Mutating an antibody against a HicA family toxin

An arginine on one of the target's helices meets three light-chain residues at once in the starting design, through a salt bridge, a backbone hydrogen bond and contact with an aromatic ring. The target is a HicA family toxin from a type II toxin-antitoxin system, and the binder is an antibody Fv.

Target: MSKLPIISGQECVRALQRLGYTISRQKGSHIRMRHESRPPVTVPDHNELDRGTLRAIIRQAKLSVDEFVDML

Starting design: VH: QVQLVQSGAEVKKPGASVKVSCKASGYTSTYATVHWVRQAPGQGLEWMGRINPNGGYTKYAPRLQDRVTMTRDTSTSTVYMELSSLRSEDTAVYYCARYDWPSIYTDIDELYWGQGTTVTVSS VL: DVVMTQSPLSLPVTLGQPASISCKSSQSYRASLMRRLLNWFQQRPGQSPRRLIYKASNRDSGVPDRFSGSGSGTDFTLKISRVEAEDVGVYYCMQDLQFPLTFGQGTRLEIK

Predicted starting complex, target first:
């Protein structure tokens, strides 16, 4: 089981874009992202994401940790 | 406005290591990714890997992963690329390239290149 | 690894005439995303590379409008509407869809 690295919100957004997500809007420091077939997710615009927050984003996107990490 | 200055040219013997630095000045972005790309004489561009200078996360080209290490020093805005067990085919110009995102609202970024560092490996 | 194949590899052009460079990706899986992650770079003699085009068709800052990019799926094209002397150099496509990131072989543009 892969361990999640420490990453920024921007790195998370870029990984999700490689998985087919697009940015739909920004509200304050949060980036809303949508996908044609996966649930929308919200990514905080932080220099360092809390790992629990990152795990929740990955889970909400219906991704495995390995699928996500492969696109970092 | 961002400038990347790389360390100077190096001449190495086979089997040695080289460590090239890339220092950013004029830094205004909170989000960046730094890539290393090399170019052998008369050849094309080869991606070596990348590092997130904030968290230190790295990803390396599989061909080089056993010999390359990328690190950073956040206090000096500097990233480093170290290549070990040098061979003559490692003779190249090594470039750092820094992607800055002034806003993560869009995927619009700015890309800056260092001036290149010539590494010559000869017996 | 995703192979990016450019053609032609050598492109002599008369000043003021158009030029066209093709880039094909070996990656058909998720190819609909490639348009968002396909870049074009220019390297003038003796200089560092410079990005010209990102997301297949968007000009980077300071890039003249005689440069345009197009394409989707696995097939992409860089066009120069009227070649100028300063356009001499090598042009690379690069994909950022899948690691490792990979460049095309390069197309050397020369004035004949």
């Amino acid at each position: 089981m892969s361990k999640l690295p420490i990453i920024s919100g921007q790195e998370c957004v870029r990984a999700l874009q490689r998985l087919g997500y697009t940015i739909s809007r920004q509200k304050g420091s949060h980036i809303r992202m949508r996908h044609e077939s996966r649930p929308p997710v919200t990514v905080p615009d932080h220099n360092e994401l809390d790992r629990g927050t990152l795990r929740a984003i990955i889970r909400q996107a219906k991704l495995s940790v390995d699928e996500f990490v492969d696109m970092l | 406005q961002v400038q990347l200055v790389q360390s100077g040219a190096e001449v190495k013997k086979p089997g040695a290591s080289v460590k090239v630095s890339c220092k950013a000045s004029g830094y205004t972005s909170t989000y960046a990714t730094v890539h290393w790309v090399r170019q052998a004489p008369g050849q094309g561009l080869e991606w070596m890997g990348r590092i997130n200078p904030n968290g230190g996360y790295t990803k390396y080209a599989p061909r080089l992963q056993d010999r390359v290490t990328m690190t950073r020093d956040t206090s000096t805005s500097t990233v480093y690329m170290e290549l070990s067990s040098l061979r003559s085919e490692d003779t190249a110009v090594y470039y750092c390239a820094r992607y800055d995102w002034p806003s993560i609202y869009t995927d619009i970024d700015e890309l800056y290149w260092g001036q290149g560092t010539t590494v010559t490996v000869s017996s | 690894d995703v192979v990016m194949t450019q053609s032609p590899l050598s492109l002599p052009v008369t000043l003021g005439q158009p030029a066209s460079i093709s880039c094909k990706s070996s990656q058909s899986y998720r190819a609909s995303l490639m348009r968002r992650l396909l870049n074009w770079f220019q390297q003038r003699p003796g200089q560092s590379p410079r990005r010209l085009i990102y997301k297949a068709s968007n000009r980077d800052s300071g890039v003249p409008d005689r440069f345009s990019g197009s394409g989707s799926g696995t097939d992409f094209t860089l066009k120069i509407s009227r070649v100028e002397a300063e356009d001499v150099g090598v042009y690379y496509c690069m994909q950022d869809l899948q690691f490792p990131l990979t460049f095309g072989q390069g197309t050397r543009l020369e004035i004949k």

That arginine is target R18, with residues numbered sequentially along each chain. All structures and binding changes here are computed predictions, not measurements. Each candidate is made from the best design so far, and its mutations are kept only if it ranks higher.

The first candidate is heavy-chain R50E, in CDR-H2, where the arginine forms a salt bridge with target E11 and a hydrogen bond to the backbone of target L72. The mutation is predicted to make the antibody far less potent at binding than the starting design. No reliable pose emerges. Glutamate probably repels target E11, and its carboxylate cannot donate the hydrogen bond.

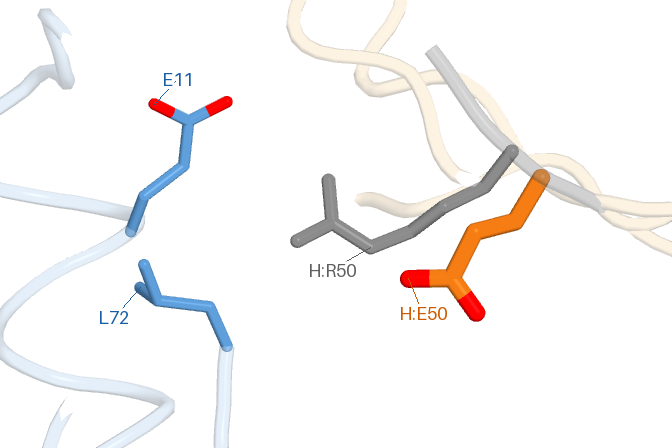
Heavy-chain R50E near target E11 and L72, with the old side chain gray, the new one orange and target residues blue. Each close-up shows one of several predicted models, with close polar atoms joined by dashes; the text counts only contacts that most of the models share.

Heavy-chain R50D replaces the same arginine with a shorter acid. For predicted binding, it is very harmful. The antibody again cannot be placed with confidence, suggesting that negative charge is unsuitable at either length.

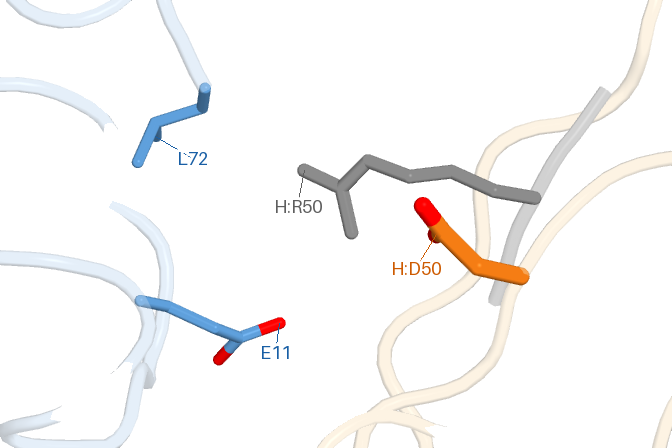
Heavy-chain R50D near target E11 and L72.

Light-chain L97I changes a CDR-L3 leucine that grazes target R18 and M71. Modelled binding resembles that of the starting design. Isoleucine just brushes target M71, so branching seems to matter little here. Contacts gained elsewhere, including a salt bridge from heavy-chain K59 to target D70, bring no clear advantage.

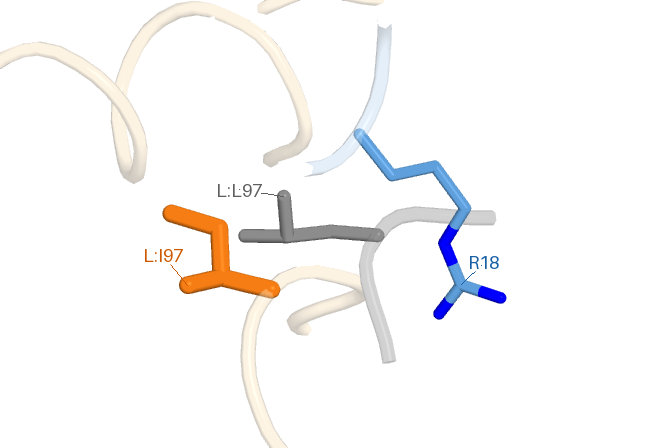
Light-chain L97I beside target R18.

Heavy-chain G55N adds a side chain where a CDR-H2 glycine only skims target I6. The antibody is expected to bind more strongly, and this becomes the best design so far. Asparagine donates a hydrogen bond to target E11, a plausible source of the gain, since its amide suits an acidic partner.

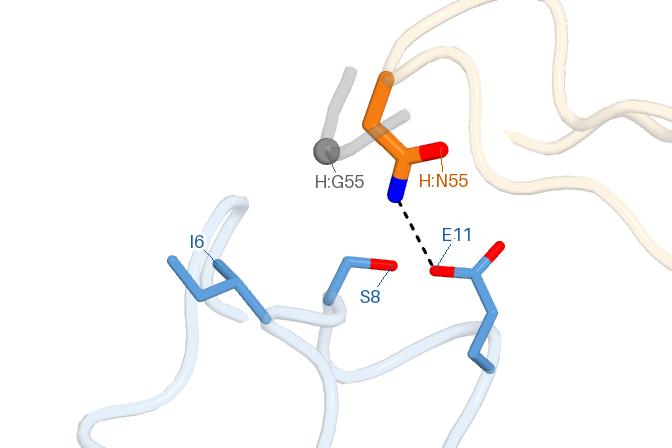
Heavy-chain G55N with target I6, S8 and E11.

Heavy-chain D107Y replaces a CDR-H3 aspartate in faint contact with target Q17. Its computed effect on binding is severely harmful. With no dependable pose, the cause is uncertain: the ring may crowd the loop, or the negative charge may be missed.

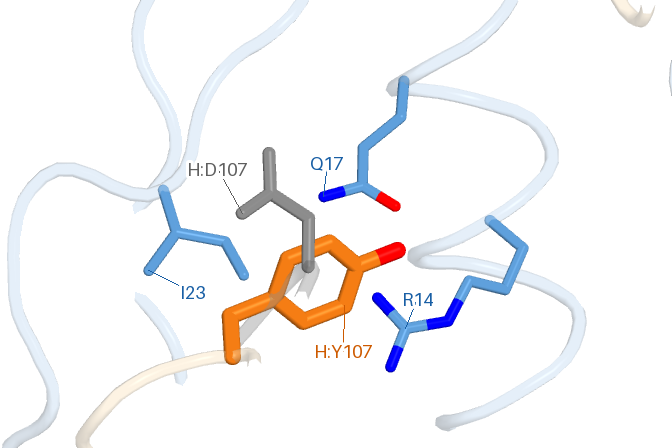
Heavy-chain D107Y laid onto the earlier pose, with target R14, Q17 and I23.

Next comes heavy-chain Y105E + light-chain R30Y. The tyrosine lies against target I23, Q26 and I31, while the arginine touches target M71 and hydrogen-bonds to the backbone of target R18. Predicted binding falls far behind the best design so far, and the pose is uncertain. A carboxylate probably suits two isoleucines poorly, but either mutation could be responsible.

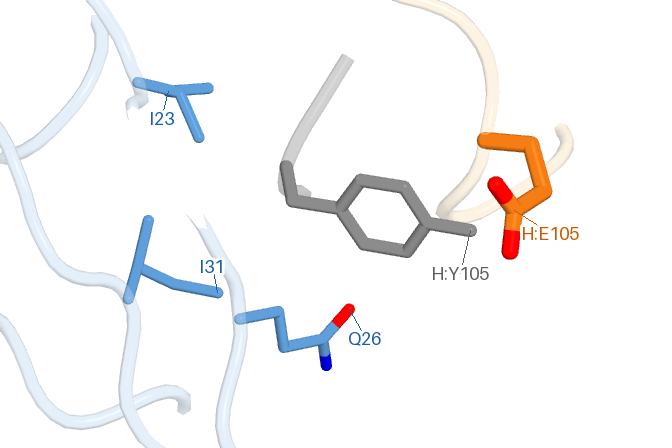
Heavy-chain Y105E laid onto the earlier pose, with target I23, Q26 and I31.

Heavy-chain T106V + light-chain L37D changes a threonine that scarcely reaches target I23 and a leucine resting on target R18. The pair is predicted to leave the antibody much weaker at binding, with no trustworthy pose. An acid beside an arginine looks attractive, but the leucine may cover the arginine's hydrocarbon stem, where burying a charge would be costly. The valine's share is unknown.

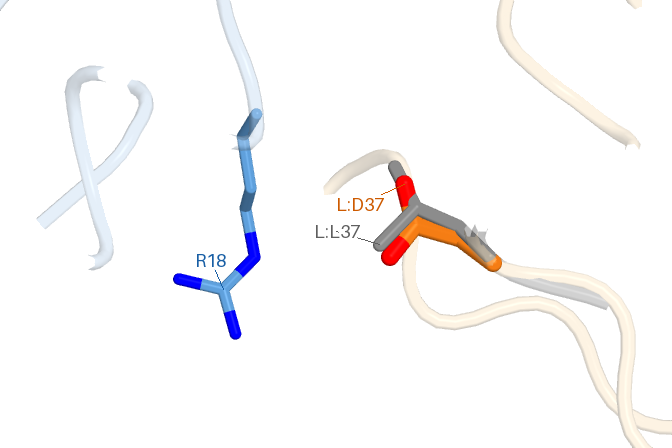
Light-chain L37D laid onto the earlier pose, with target R18.

Light-chain L101P alters a CDR-L3 residue with no consistent target contact. For modelled binding it is beneficial, and it is carried forward. Proline makes no lasting contact either, but heavy-chain R50 gains a hydrogen bond to the backbone of target D70, heavy-chain W101 meets target E11, and light-chain Y29 hydrogen-bonds to target E67. Proline restricts the backbone, so it may help by shaping the loop and its neighbours.

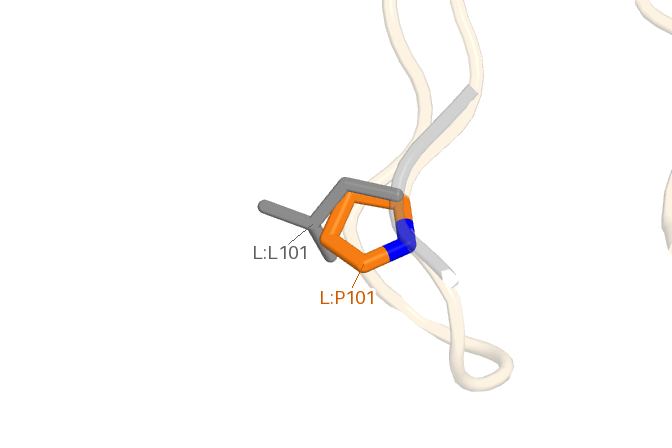
Light-chain L101P, with the old binder laid onto the new pose and no target residue near enough to draw.

Light-chain D96N neutralizes the aspartate that forms a salt bridge with target R18. Computed binding trails the best design so far by a wide margin. Asparagine only brushes target R18 and M71. Because the two side chains are nearly the same size, the lost charge pairing is the likely cause.

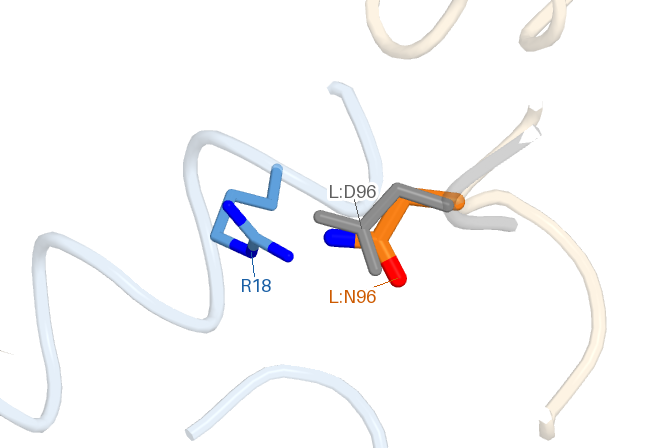
Light-chain D96N beside target R18.

Heavy-chain N54K + I104F changes an asparagine with no regular contact and an isoleucine that nestles against target Q10, V13 and I23 while its backbone hydrogen-bonds to target Q17. Together they are expected to weaken binding greatly. Lysine finds no partner, and phenylalanine keeps only target Q10 and V13. Heavy-chain W101 also loses contacts. The ring may be too bulky for this patch, though the added charge could contribute.

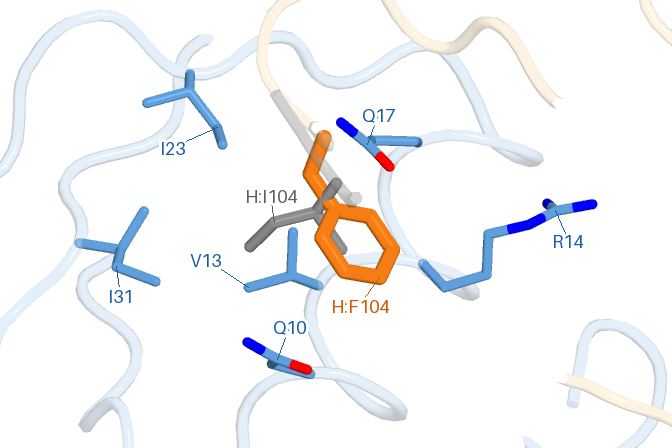
Heavy-chain I104F among target Q10, V13, Q17 and I23.

Light-chain Y29R replaces the CDR-L1 tyrosine that hydrogen-bonds to target E67. For predicted binding, it is inconsequential. Arginine makes no stable contact despite the nearby acid, which suggests that the hydrogen bond is dispensable.

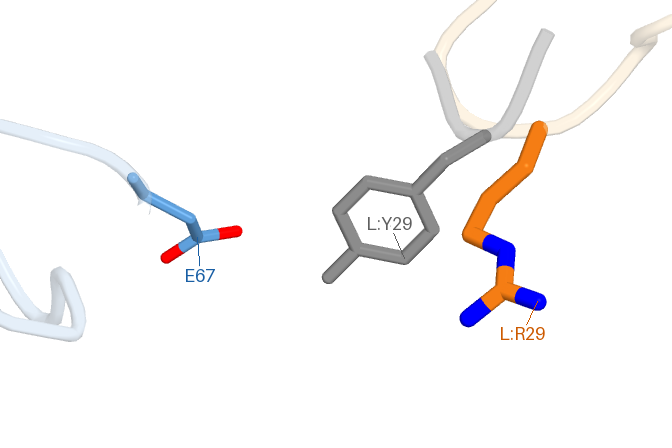
Light-chain Y29R near target E67.

In light-chain R36E + F99W, the original arginine touches target G20 and hydrogen-bonds to the backbone of target Q17, and the phenylalanine rests on target D70. Modelled binding lags far behind the best design so far. Tryptophan preserves its contact, whereas glutamate loses both and merely grazes target R18. That points toward the charge reversal without clearing the larger ring.

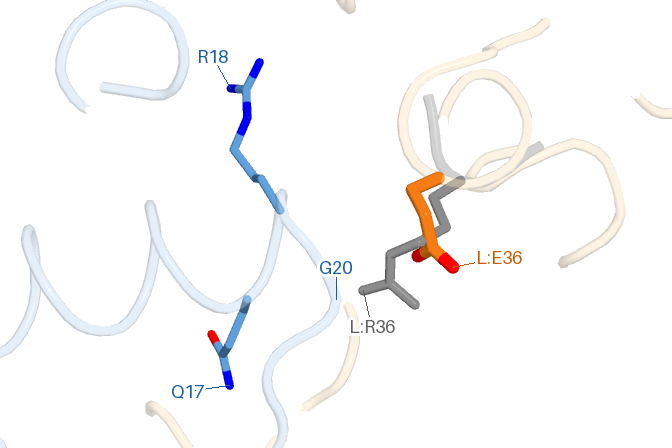
Light-chain R36E with target Q17, R18 and G20.

Heavy-chain D107E + light-chain Q98H changes two residues that lack steady target contacts at this stage. The pair is predicted to make the antibody a stronger binder, and both are kept. Glutamate now lies against target Q17, histidine remains unengaged, and heavy-chain N55 gains a hydrogen bond to the backbone of target I6. The extra methylene may add reach while preserving charge, but neither mutation is tested alone.

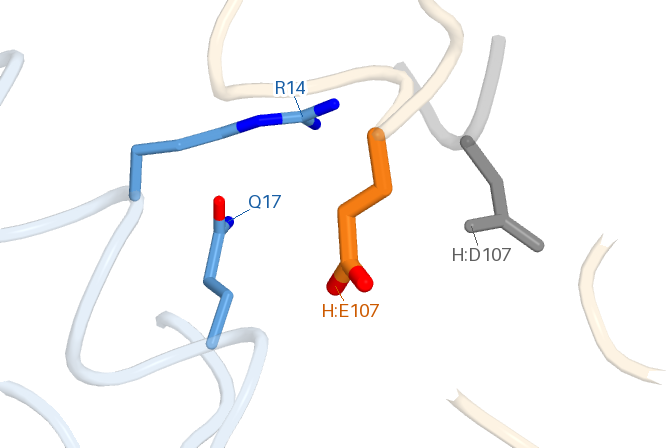
Heavy-chain D107E with target R14 and Q17.

Heavy-chain Y31F removes the hydroxyl from a CDR-H1 ring lying across target S8, Q10 and E11. Computed binding is about level with the best design so far, so tyrosine stays. Phenylalanine still covers target Q10 and E11, implying that the hydroxyl adds little.

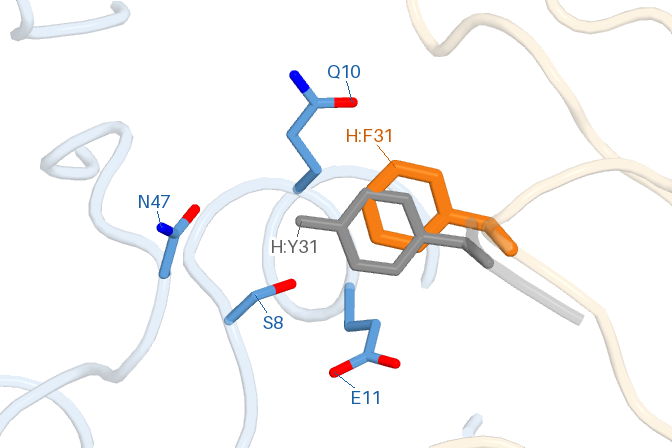
Heavy-chain Y31F with target S8, Q10, E11 and N47.

Heavy-chain Y105F + light-chain L37F alters a tyrosine that now touches target I23 and hydrogen-bonds to target Q26, and a leucine against target R18 and M71. The predicted effect on binding is harmful. The pose shifts, with heavy-chain F105 on target Q26 and I31 and light-chain F37 on target Q17 and R18. The missing hydroxyl, the added light-chain bulk or both may unsettle the fit.

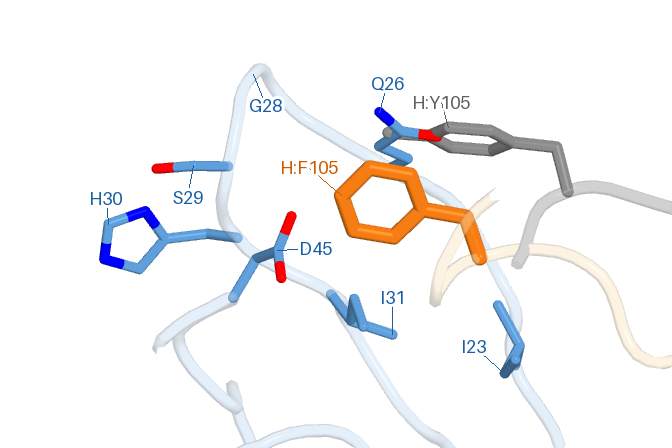
Heavy-chain Y105F near target I23, Q26 and I31, with the old binder laid onto the new pose.

Heavy-chain Y57M + I104L replaces the tyrosine covering target P5 and L72 and the isoleucine on target Q10, V13 and I23. The pair is expected to render binding far weaker. Methionine keeps both partners and adds target I7, leucine trades target I23 for R14, and heavy-chain R50 and N55 each lose a hydrogen bond to the target's backbone. Exact shape may matter, but these contacts do not fully explain so large a drop.

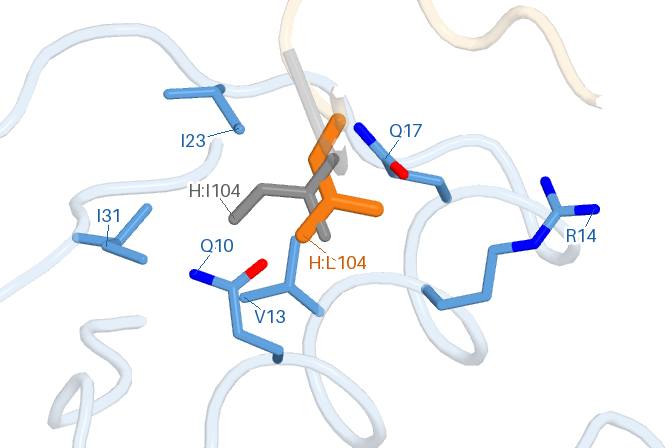
Heavy-chain I104L among target Q10, V13, R14, Q17 and I23.

Light-chain R36N puts a short, neutral amide in place of the arginine that reaches target G20 and the backbone of target Q17. Predicted binding trails the best design so far. Asparagine holds no persistent contact. It can donate hydrogen bonds, but is probably too short to do so here.

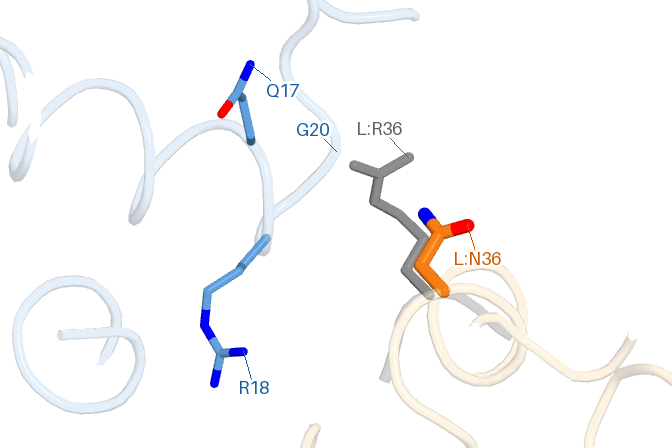
Light-chain R36N with target Q17, R18 and G20.

The best design overall carries heavy-chain G55N + D107E and light-chain Q98H + L101P. It is predicted to bind far better than the starting design, with a confidently modelled interface.

Final design: VH: QVQLVQSGAEVKKPGASVKVSCKASGYTSTYATVHWVRQAPGQGLEWMGRINPNNGYTKYAPRLQDRVTMTRDTSTSTVYMELSSLRSEDTAVYYCARYDWPSIYTEIDELYWGQGTTVTVSS VL: DVVMTQSPLSLPVTLGQPASISCKSSQSYRASLMRRLLNWFQQRPGQSPRRLIYKASNRDSGVPDRFSGSGSGTDFTLKISRVEAEDVGVYYCMQDLHFPPTFGQGTRLEIK

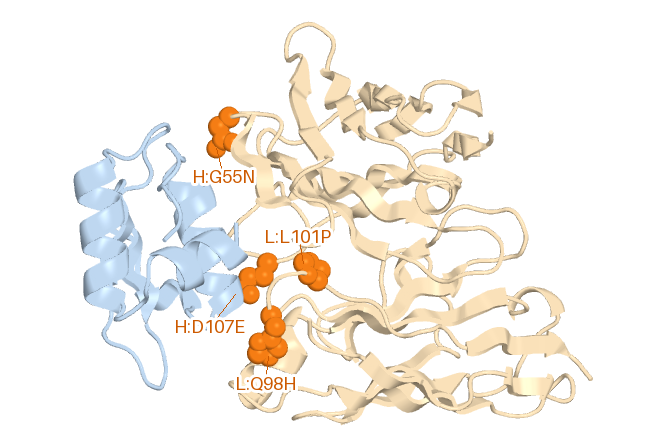
The final complex, with the target pale blue, the binder pale orange and side chains that differ from the start as orange spheres.

Against this target, the predictions favor acids facing the helix arginines: light-chain D96 pairs with target R18, and heavy-chain D109, never varied, with target R14. They also favor hydrogen-bond donors that reach the target's backbone: heavy-chain R50 at target D70 and L72, heavy-chain N55 at target I6, and light-chain R36 at target Q17. Light-chain P101 appears to help indirectly, and heavy-chain E107 is favored together with light-chain H98.

For packing, the predictions favor keeping aliphatic heavy-chain I104 and light-chain L37 and aromatic heavy-chain Y57 and Y105, though that evidence comes only from paired mutations. Light-chain Y29 and L97 and heavy-chain Y31 tolerate the replacements tried. The changes to avoid, by these predictions, are an acid at heavy-chain 50, tyrosine at heavy-chain 107, loss of charge at light-chain 96 and a shorter side chain at light-chain 36.